Client: Which surface of the target does the binder cover? The target is a Niveibacterium protein containing a co-chaperone DjlA N-terminal domain, and the binder is a 67-residue minibinder.

Target: MRSYPVNSPEAAARLICMAILADGRLHDREVALLDQHMIPDAVGITKDTLVQVLLDCCRDLVDEAEQSRVHLLENARIDRLAADITRPELRRTVCSAILVMAKADGQVTVGEQRLLLQLMERWGLSLDTLAG

Starting binder: EPRSDKRIILRIALRLLIIQAKEIGGEEGEEILRKLKRLEEASDEEAERRVWELEDEVKRLRRRRRQ

Here is the predicted structure of the unmutated complex.
């Protein structure tokens, strides 16, 4: 997967993109959240940039899949992507955005739940700290 | 099984391109939208071959419309 600067909006957006991919499809409600600018504004990028980061992520993963199976939520992958986010408020923003997207579908998938728990454990966050 | 993971990723990519393409407008926008929608029904091999070509075309058309 390509590199982004540490604490960049693109690095944060990519983790949010992993939640969409872990769900296994892009639901109409998730599309509506992108159009409403709530998630792009929270991360500090435009909607166009967020969509492009997601497309770049898809392209990178398809290239990886040329060789074999892609394991989206493999610990080494998530650890590598999470390491690019070091600021506490940005970490909270990423987890909150993932939670908002997961709730928009009306049911949190196993993949989205697993990703969120991996990030929260790595970053020492709980649902209480996300609310604060 | 590797094909199912790639298929999922390609479906998401196609949907994102449709989102971008809807913003182009005009006859060029409608033409690229038709290509993208047909590709949603295509085989995994055809989708993988064409999706990134269509992304490049969408990017080019978006840059033109902004100028």
């Amino acid at each position: 997967m390509r590199s982004y600067p540490v604490n960049s909006p693109e690095a944060a957006a990519r983790l949010i993109c992993m939640a969409i991919l872990a769900d296994g499809r892009l639901h109409d409600r998730e599309v509506a959240l992108l159009d409403q600018h709530m998630i792009p504004d929270a991360v500090g990028i435009t909607k166009d940039t967020l969509v492009q980061v997601l497309l770049d992520c898809c392209r990178d993963l398809v290239d990886e899949a040329e060789q074999s199976r892609v394991h989206l939520l493999e610990n080494a992958r998530i650890d590598r992507l999470a390491a690019d986010i070091t600021r506490p408020e940005l970490r909270r923003t990423v987890c909150s955005a993932i939670l908002v997207m997961a709730k928009a579908d009306g049911q949190v998938t196993v993949g989205e739940q697993r990703l969120l728990l991996q990030l929260m454990e790595r970053w020492g966050l709980s649902l209480d700290t996300l609310a604060g | 099984e590797p094909r199912s993971d790639k298929r999922i990723i390609l479906r998401i990519a196609l949907r994102l391109l449709i989102i971008q393409a809807k913003e182009i407008g005009g006859e060029e926008g409608e033409e690229i939208l038709r290509k993208l929608k047909r590709l949603e029904e295509a085989s995994d091999e055809e989708a993988e071959r064409r999706v990134w070509e269509l992304e490049d075309e969408v990017k080019r058309l978006r840059r033109r419309r902004r100028q």

Consultant: It covers a largely helical face, where the target's Leu26, Val51, Leu55, Cys58 and Val62 form a hydrophobic strip bordered by charges. The binder's first helix lies along it, with the third alongside. All structures and binding effects here are predicted from modelled interfaces, not measured. Each candidate is compared with the parent sequence, the best design so far.

Client: Is glutamate in place of the binder's Asp5 an improvement or a regression?

Consultant: Neither; it is predicted to perform on par. This first-helix position only grazes the target's Val70, and the longer acid merely brushes Arg69 as well. The parent sequence stays.

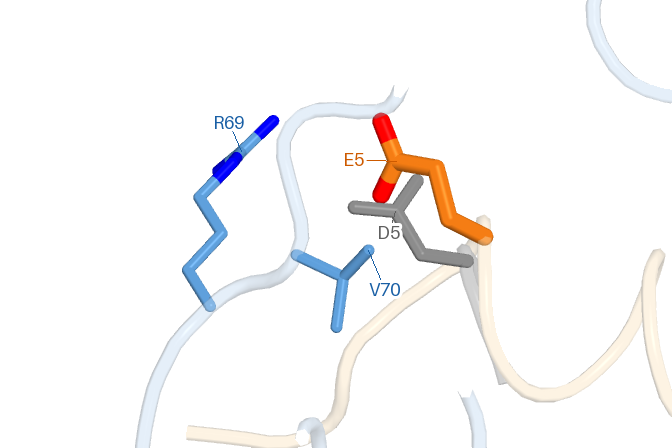
Glutamate in place of Asp5 near the target's Arg69 and Val70, with the old side chain gray, the new orange and target residues blue. The close-ups each come from a single predicted structure, whose polar contacts are dashed; only those that persist from model to model count as bonds in the text.

Client: Would tyrosine in place of Pro2, aspartate in place of Lys6, methionine in place of Trp52 and lysine in place of Arg62 make a stronger or weaker binder?

Consultant: Far weaker, by prediction. In the third helix, Trp52 covers the target's Cys58, Arg59 and Val62, while methionine reaches only Arg59. Lys62 also loses the salt bridge to the target's Asp48. Either loss could matter, but neither is isolated.

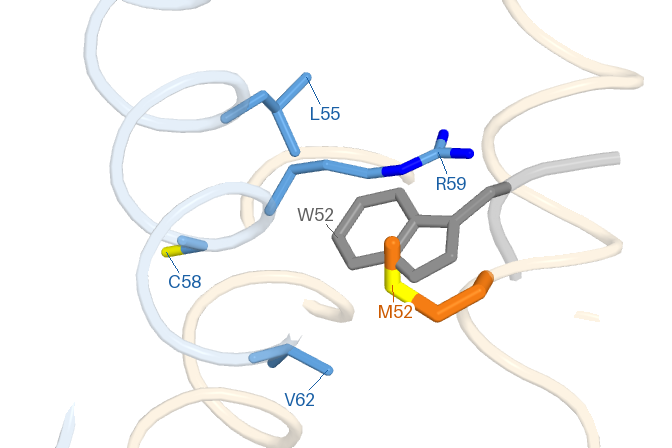
Methionine in place of Trp52, with the target's Leu55, Cys58, Arg59 and Val62.

Client: Does serine in place of Glu1 improve complementarity?

Consultant: Yes, predicted binding improves, and this becomes the parent sequence. The terminal glutamate hardly meets the target's Arg69, and serine has no lasting contact, so the contacts don't explain the gain.

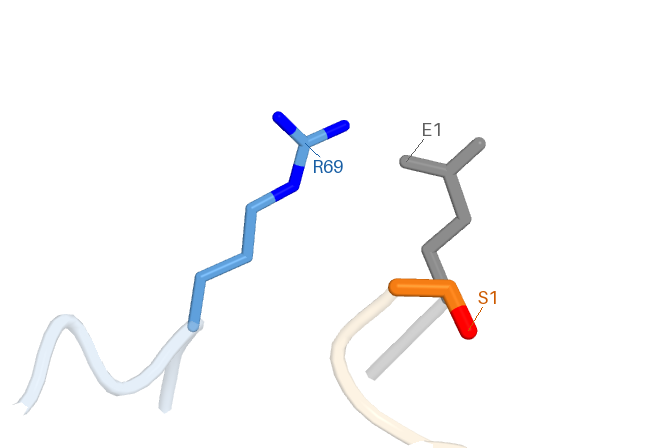
Serine in place of Glu1, with the target's Arg69.

Client: Is arginine in place of Lys6 a step forward or back?

Consultant: Neither, in the predictions. Lysine rests against the target's Val62; arginine hydrogen-bonds to that residue's backbone and pairs with Glu66. The binder's Leu10 loses Val62, however, which may offset this. Lysine stays.

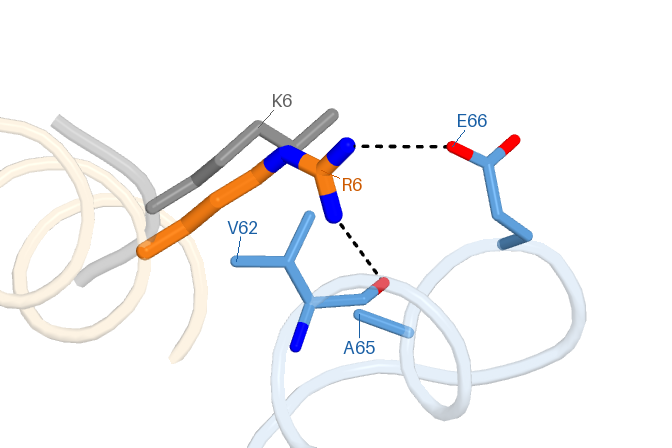
Arginine in place of Lys6, with the target's Val62, Ala65 and Glu66.

Client: Stronger or weaker with leucine in place of Glu23 and tyrosine in place of Asp56?

Consultant: Much weaker, as modelled. The binder's Glu23 and Asp56 form salt bridges with the target's Lys47 and Arg59 respectively, and neither uncharged replacement finds a partner. These border sites seem to suit acids, though their shares are unknown.

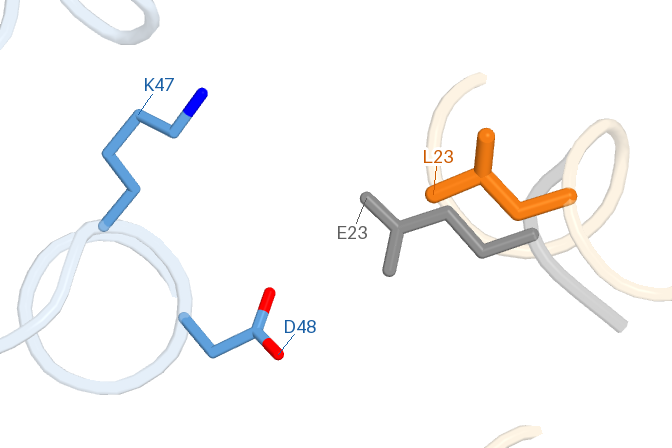
Leucine in place of Glu23, with the target's Lys47 and Asp48.

Client: Does the fit improve with phenylalanine in place of Arg15, arginine in place of Lys37, glutamate in place of Lys59 and lysine in place of Arg62?

Consultant: No, predicted binding worsens greatly. Phe15, in the first helix, still touches the target's Leu26 but gives up arginine's hydrogen bond to its backbone and salt bridge to Asp28. Lys62 loses the target's Asp48, while positions 37 and 59 have little contact either way. The cause is unresolved.

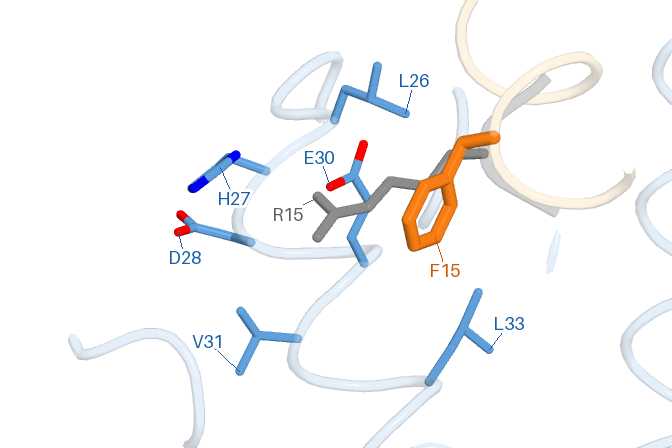
Phenylalanine in place of Arg15, with the target's Leu26, His27, Asp28, Glu30, Val31 and Leu33.

Client: Are glutamate in place of Pro2 and phenylalanine in place of Leu10 an improvement or a regression?

Consultant: A predicted regression. Proline sits against the target's Arg69, whereas glutamate only skims that area. Phe10 keeps leucine's contact with the target's Val62, though its bulk may fit less well.

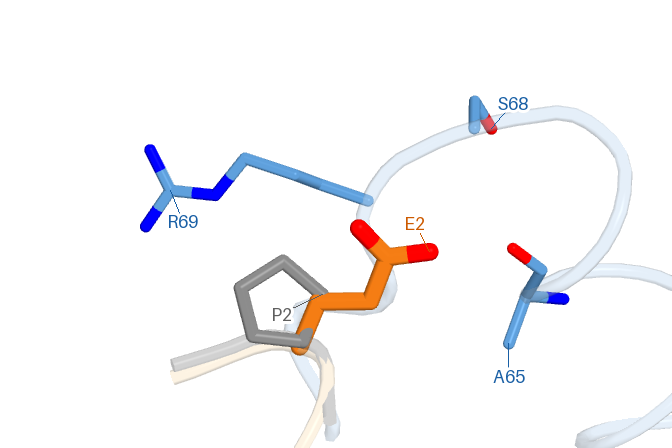
Glutamate in place of Pro2, with the target's Ala65, Ser68 and Arg69.

Client: Would you expect stronger or weaker binding from asparagine in place of Pro2, alanine in place of Asp5, arginine in place of Glu55 and glutamate in place of Lys59?

Consultant: Stronger by prediction, and all four carry forward. Asn2's amide hydrogen-bonds to the target's backbone at Ala65, Ser68 and Val70, which proline's ring cannot do. In the third helix, Glu55 pairs with the target's Arg59 but sits near Asp56; arginine reverses this, pairing with Asp56 and lying against Leu55. Glu59 hydrogen-bonds to the target's Gln52, and Ala5 makes no contact. The credit belongs to the set.

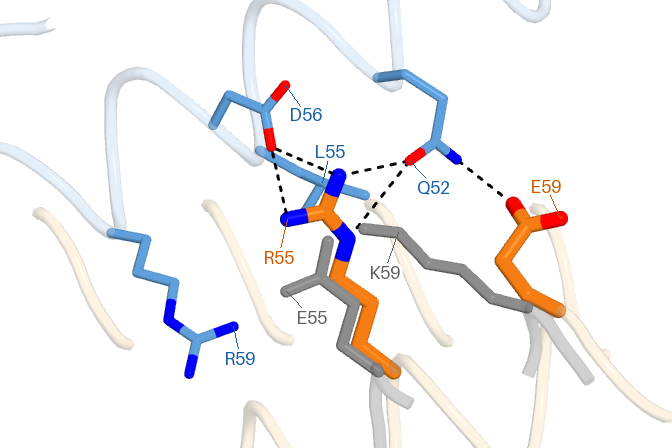
Arginine in place of Glu55 and glutamate in place of Lys59, with the target's Gln52, Leu55, Asp56 and Arg59.

Client: Do tyrosine in place of Ile9 and tryptophan in place of Leu17 improve complementarity?

Consultant: No, modelled binding is far worse. Both face the hydrophobic strip from the first helix. Tyr9 trades the target's Val62 for Leu21, and Trp17 stays on Leu55. Large rings may crowd sites that aliphatic side chains already fill.

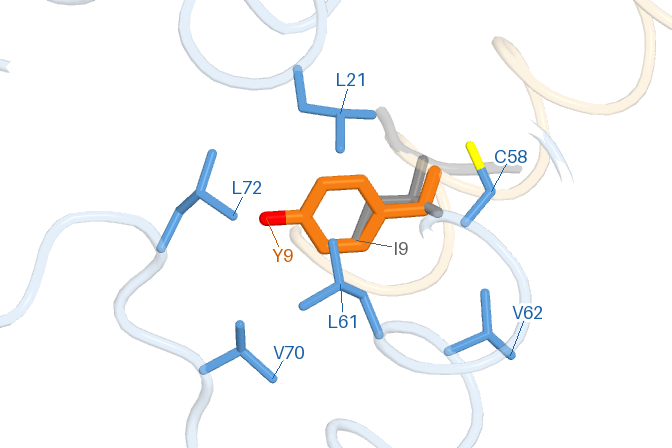
Tyrosine in place of Ile9, with the target's Leu21, Cys58, Leu61, Val62, Val70 and Leu72.

Client: Is it a gain or a loss with isoleucine in place of both Arg15 and Leu17, glycine in place of Glu59 and tyrosine in place of Arg62?

Consultant: A large predicted loss. Ile15 keeps the target's Leu26, but Ile17 nearly loses Leu55. Gly59 drops the bond to the target's Gln52 and may loosen the helix, while Tyr62 meets Asp48 with a hydrogen bond instead of a salt bridge. Several could contribute.

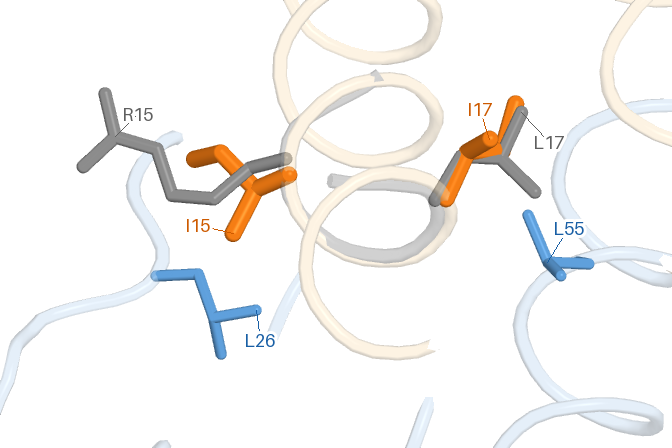
Isoleucine in place of Arg15 and Leu17, with the target's Leu26 and Leu55.

Client: Would aspartate in place of Ile8 and arginine in place of Glu48 bind more strongly or weakly?

Consultant: More strongly, the predictions say, and both join the parent sequence. In the third helix, Glu48 faces a like charge in the target's Glu66; arginine makes that a salt bridge and keeps the Val62 contact. Asp8 touches the target's Gly24, as isoleucine does. The charge pairing is a plausible, unisolated explanation.

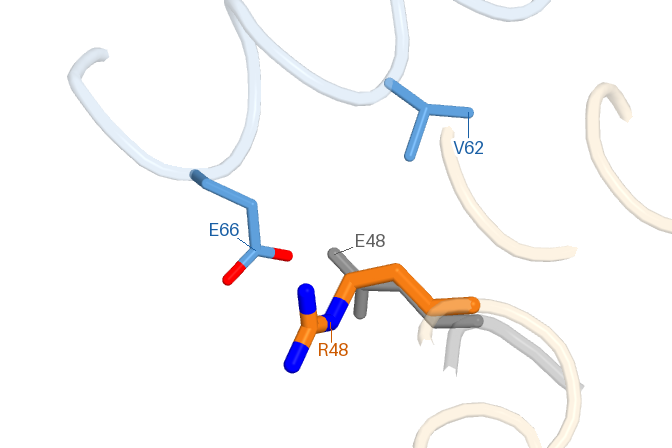
Arginine in place of Glu48, with the target's Val62 and Glu66.

Client: Does asparagine in place of Asp8 improve the fit?

Consultant: No, predicted binding is about unchanged. Both touch the target's Gly24, so the negative charge seems dispensable here. Aspartate stays.

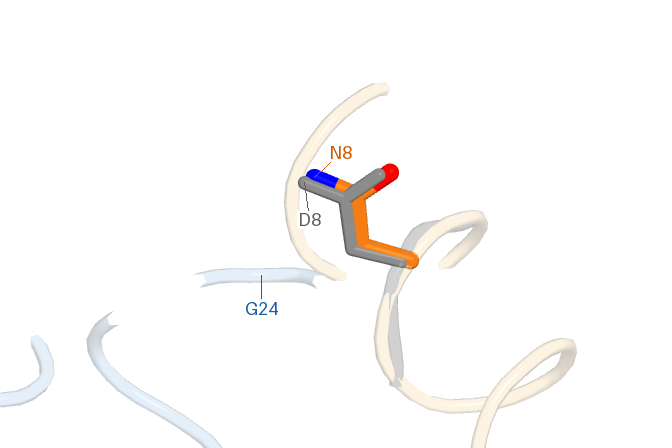
Asparagine in place of Asp8, with the target's Gly24.

Client: Are arginine in place of Asn2 and glutamine in place of Trp52 an improvement or a regression?

Consultant: A regression, as computed. Arg2 loses asparagine's backbone bonds and all steady contact. Gln52 keeps the target's Arg59 but leaves Cys58, plausibly for want of tryptophan's broad face.

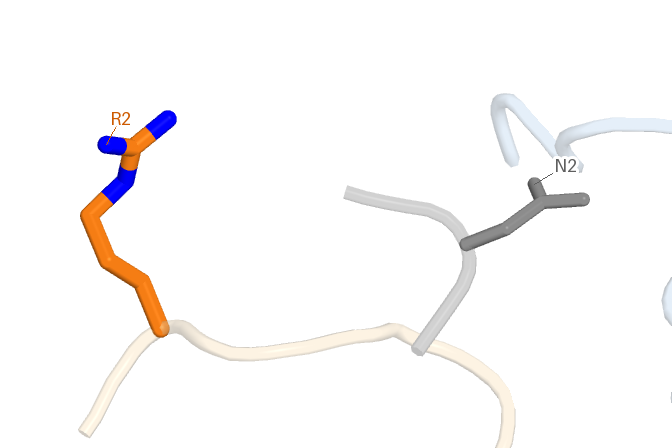
Arginine in place of Asn2, with the old binder laid onto the new pose and no target residue near enough to draw.

Client: Stronger or weaker with methionine in place of Asn2, glycine in place of Leu10, phenylalanine in place of Leu16 and glutamine in place of Glu59?

Consultant: Far weaker, in the model. Met2 touches the target's Arg69 and Val70 without the backbone bonds, and Gly10 leaves Val62. Phe16 gains the target's Leu34 and Val51 but loses Leu55, and Gln59 bonds to Gln52. Those new contacts apparently don't compensate.

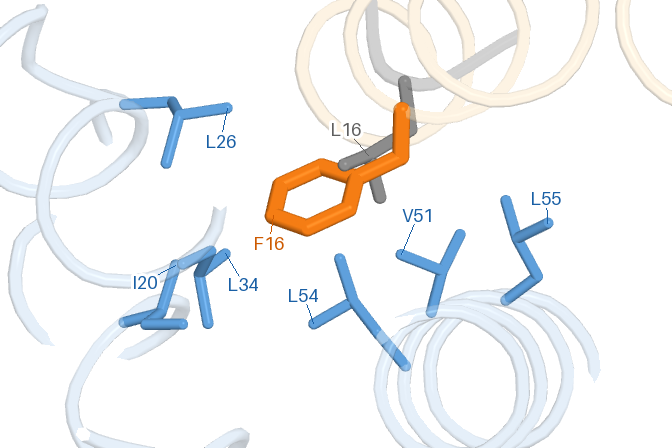
Phenylalanine in place of Leu16, with the target's Ile20, Leu26, Leu34, Val51, Leu54 and Leu55.

Client: Does phenylalanine in place of Leu10, alone, improve complementarity?

Consultant: No, predicted binding worsens. Leucine rests on the target's Val62, while the ring here has no stable contact. Since the earlier Phe10 candidate keeps that contact and also falls behind, poor shape is a likelier reason than lost contact alone.

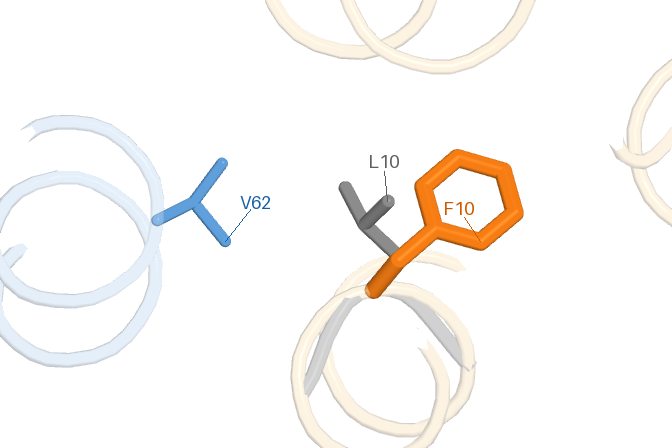
Phenylalanine in place of Leu10, with the target's Val62.

Client: Are lysine in place of Arg15 and glutamate in place of Arg55 a step forward or back?

Consultant: A predicted step back. Lys15 keeps the backbone bond to the target's Leu26 but loses Asp28. Glu55 regains the target's Arg59, yet leaves Leu55 and again faces the like charge of Asp56. This pair cannot separate the effects.

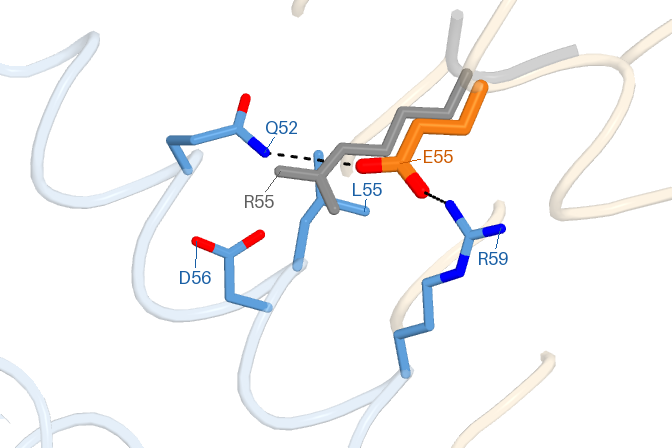
Glutamate in place of Arg55, with the target's Gln52, Leu55, Asp56 and Arg59.

Client: Would aspartate in place of Glu59 be stronger or weaker?

Consultant: Neither; the prediction is comparable. Glutamate now only brushes the target's Gln52, and aspartate's hydrogen bond to it brings no evident benefit. Glutamate stays.

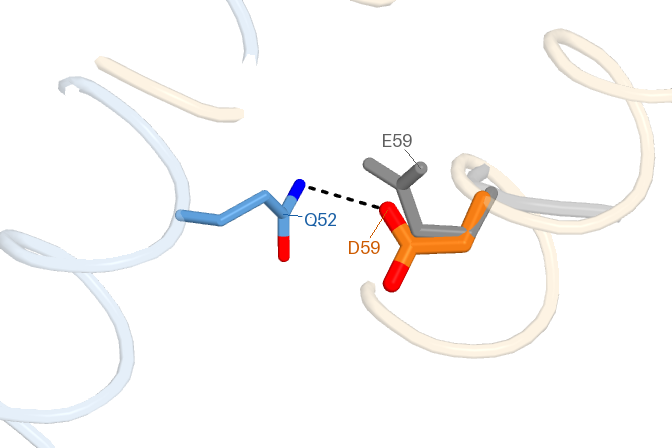
Aspartate in place of Glu59, with the target's Gln52.

Client: Does the fit improve with valine in place of Ile9, tyrosine in place of Leu17, and glutamine in place of both Ile19 and Arg55?

Consultant: No, computed binding falls sharply. Val9 and Tyr17 keep their predecessors' partners, but polar Gln19 leaves the target's Val31. Gln55 bonds to the target's Arg59 while giving up Gln52, Leu55 and Asp56. Lost packing and charge pairing may both count.

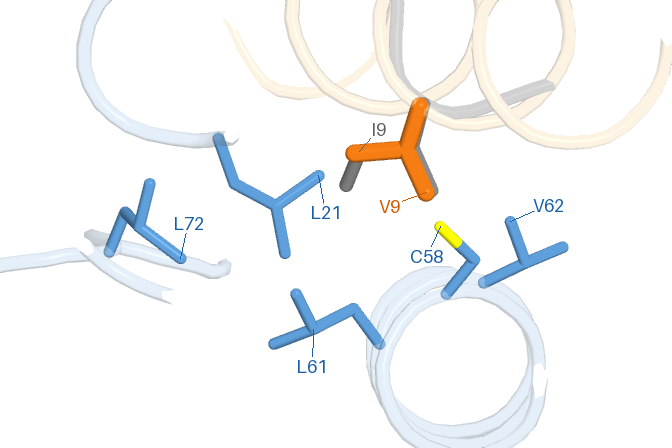
Valine in place of Ile9, with the target's Leu21, Cys58, Leu61, Val62 and Leu72.

Client: Is glutamate in place of Arg15 an improvement or a regression?

Consultant: Neither; it is predicted to be on par. It still lies against the target's Leu26, without the backbone bond or the Asp28 salt bridge. Those bonds therefore seem dispensable, which suggests that the earlier losses involving position 15 owe much to the accompanying replacements. Arginine stays.

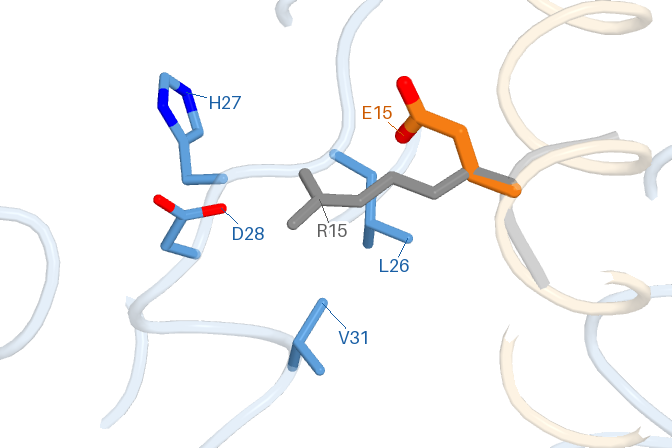
Glutamate in place of Arg15, with the target's Leu26, His27, Asp28 and Val31.

Client: Which design is best overall?

Consultant: The parent sequence carrying Ser1, Asn2, Ala5, Asp8, Arg48, Arg55 and Glu59. It is predicted to bind far better than the start, with a confidently modelled interface.

Final binder: SNRSAKRDILRIALRLLIIQAKEIGGEEGEEILRKLKRLEEASDEEARRRVWELRDEVERLRRRRRQ

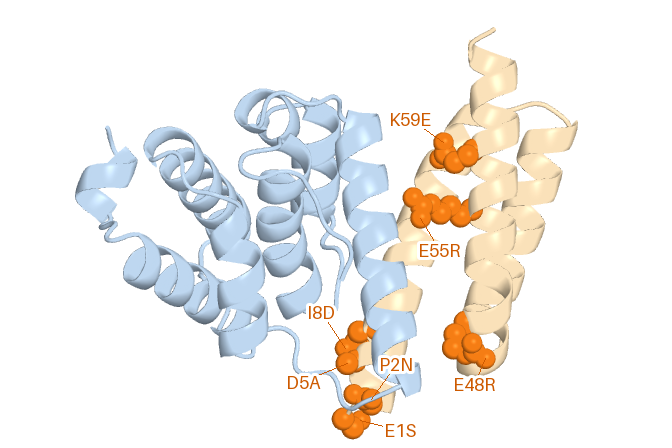
The whole final complex, with the target pale blue, the binder pale orange and side chains that differ from the start as orange spheres.

Client: What does this target want from a binder?

Consultant: The predictions favor aliphatic side chains at binder positions 9, 10, 16, 17 and 19 along the hydrophobic strip, with Trp52 over the target's Cys58 and Arg59. They favor asparagine at position 2 to bond with the target's backbone, and serine over glutamate at position 1.

Around the strip they favor opposite charges: the binder's Arg48, Arg55, Arg62 and Glu23 against the target's Glu66, Asp56, Asp48 and Lys47, respectively. Positions 5, 6, 8, 15 and 59 tolerate the single replacements tried.

They disfavor aromatic rings at those aliphatic positions, smaller residues at 52, and acids at 48 or 55 facing the target's own acids. Most of this rests on grouped replacements; among the losses, only phenylalanine in place of Leu10 is isolated.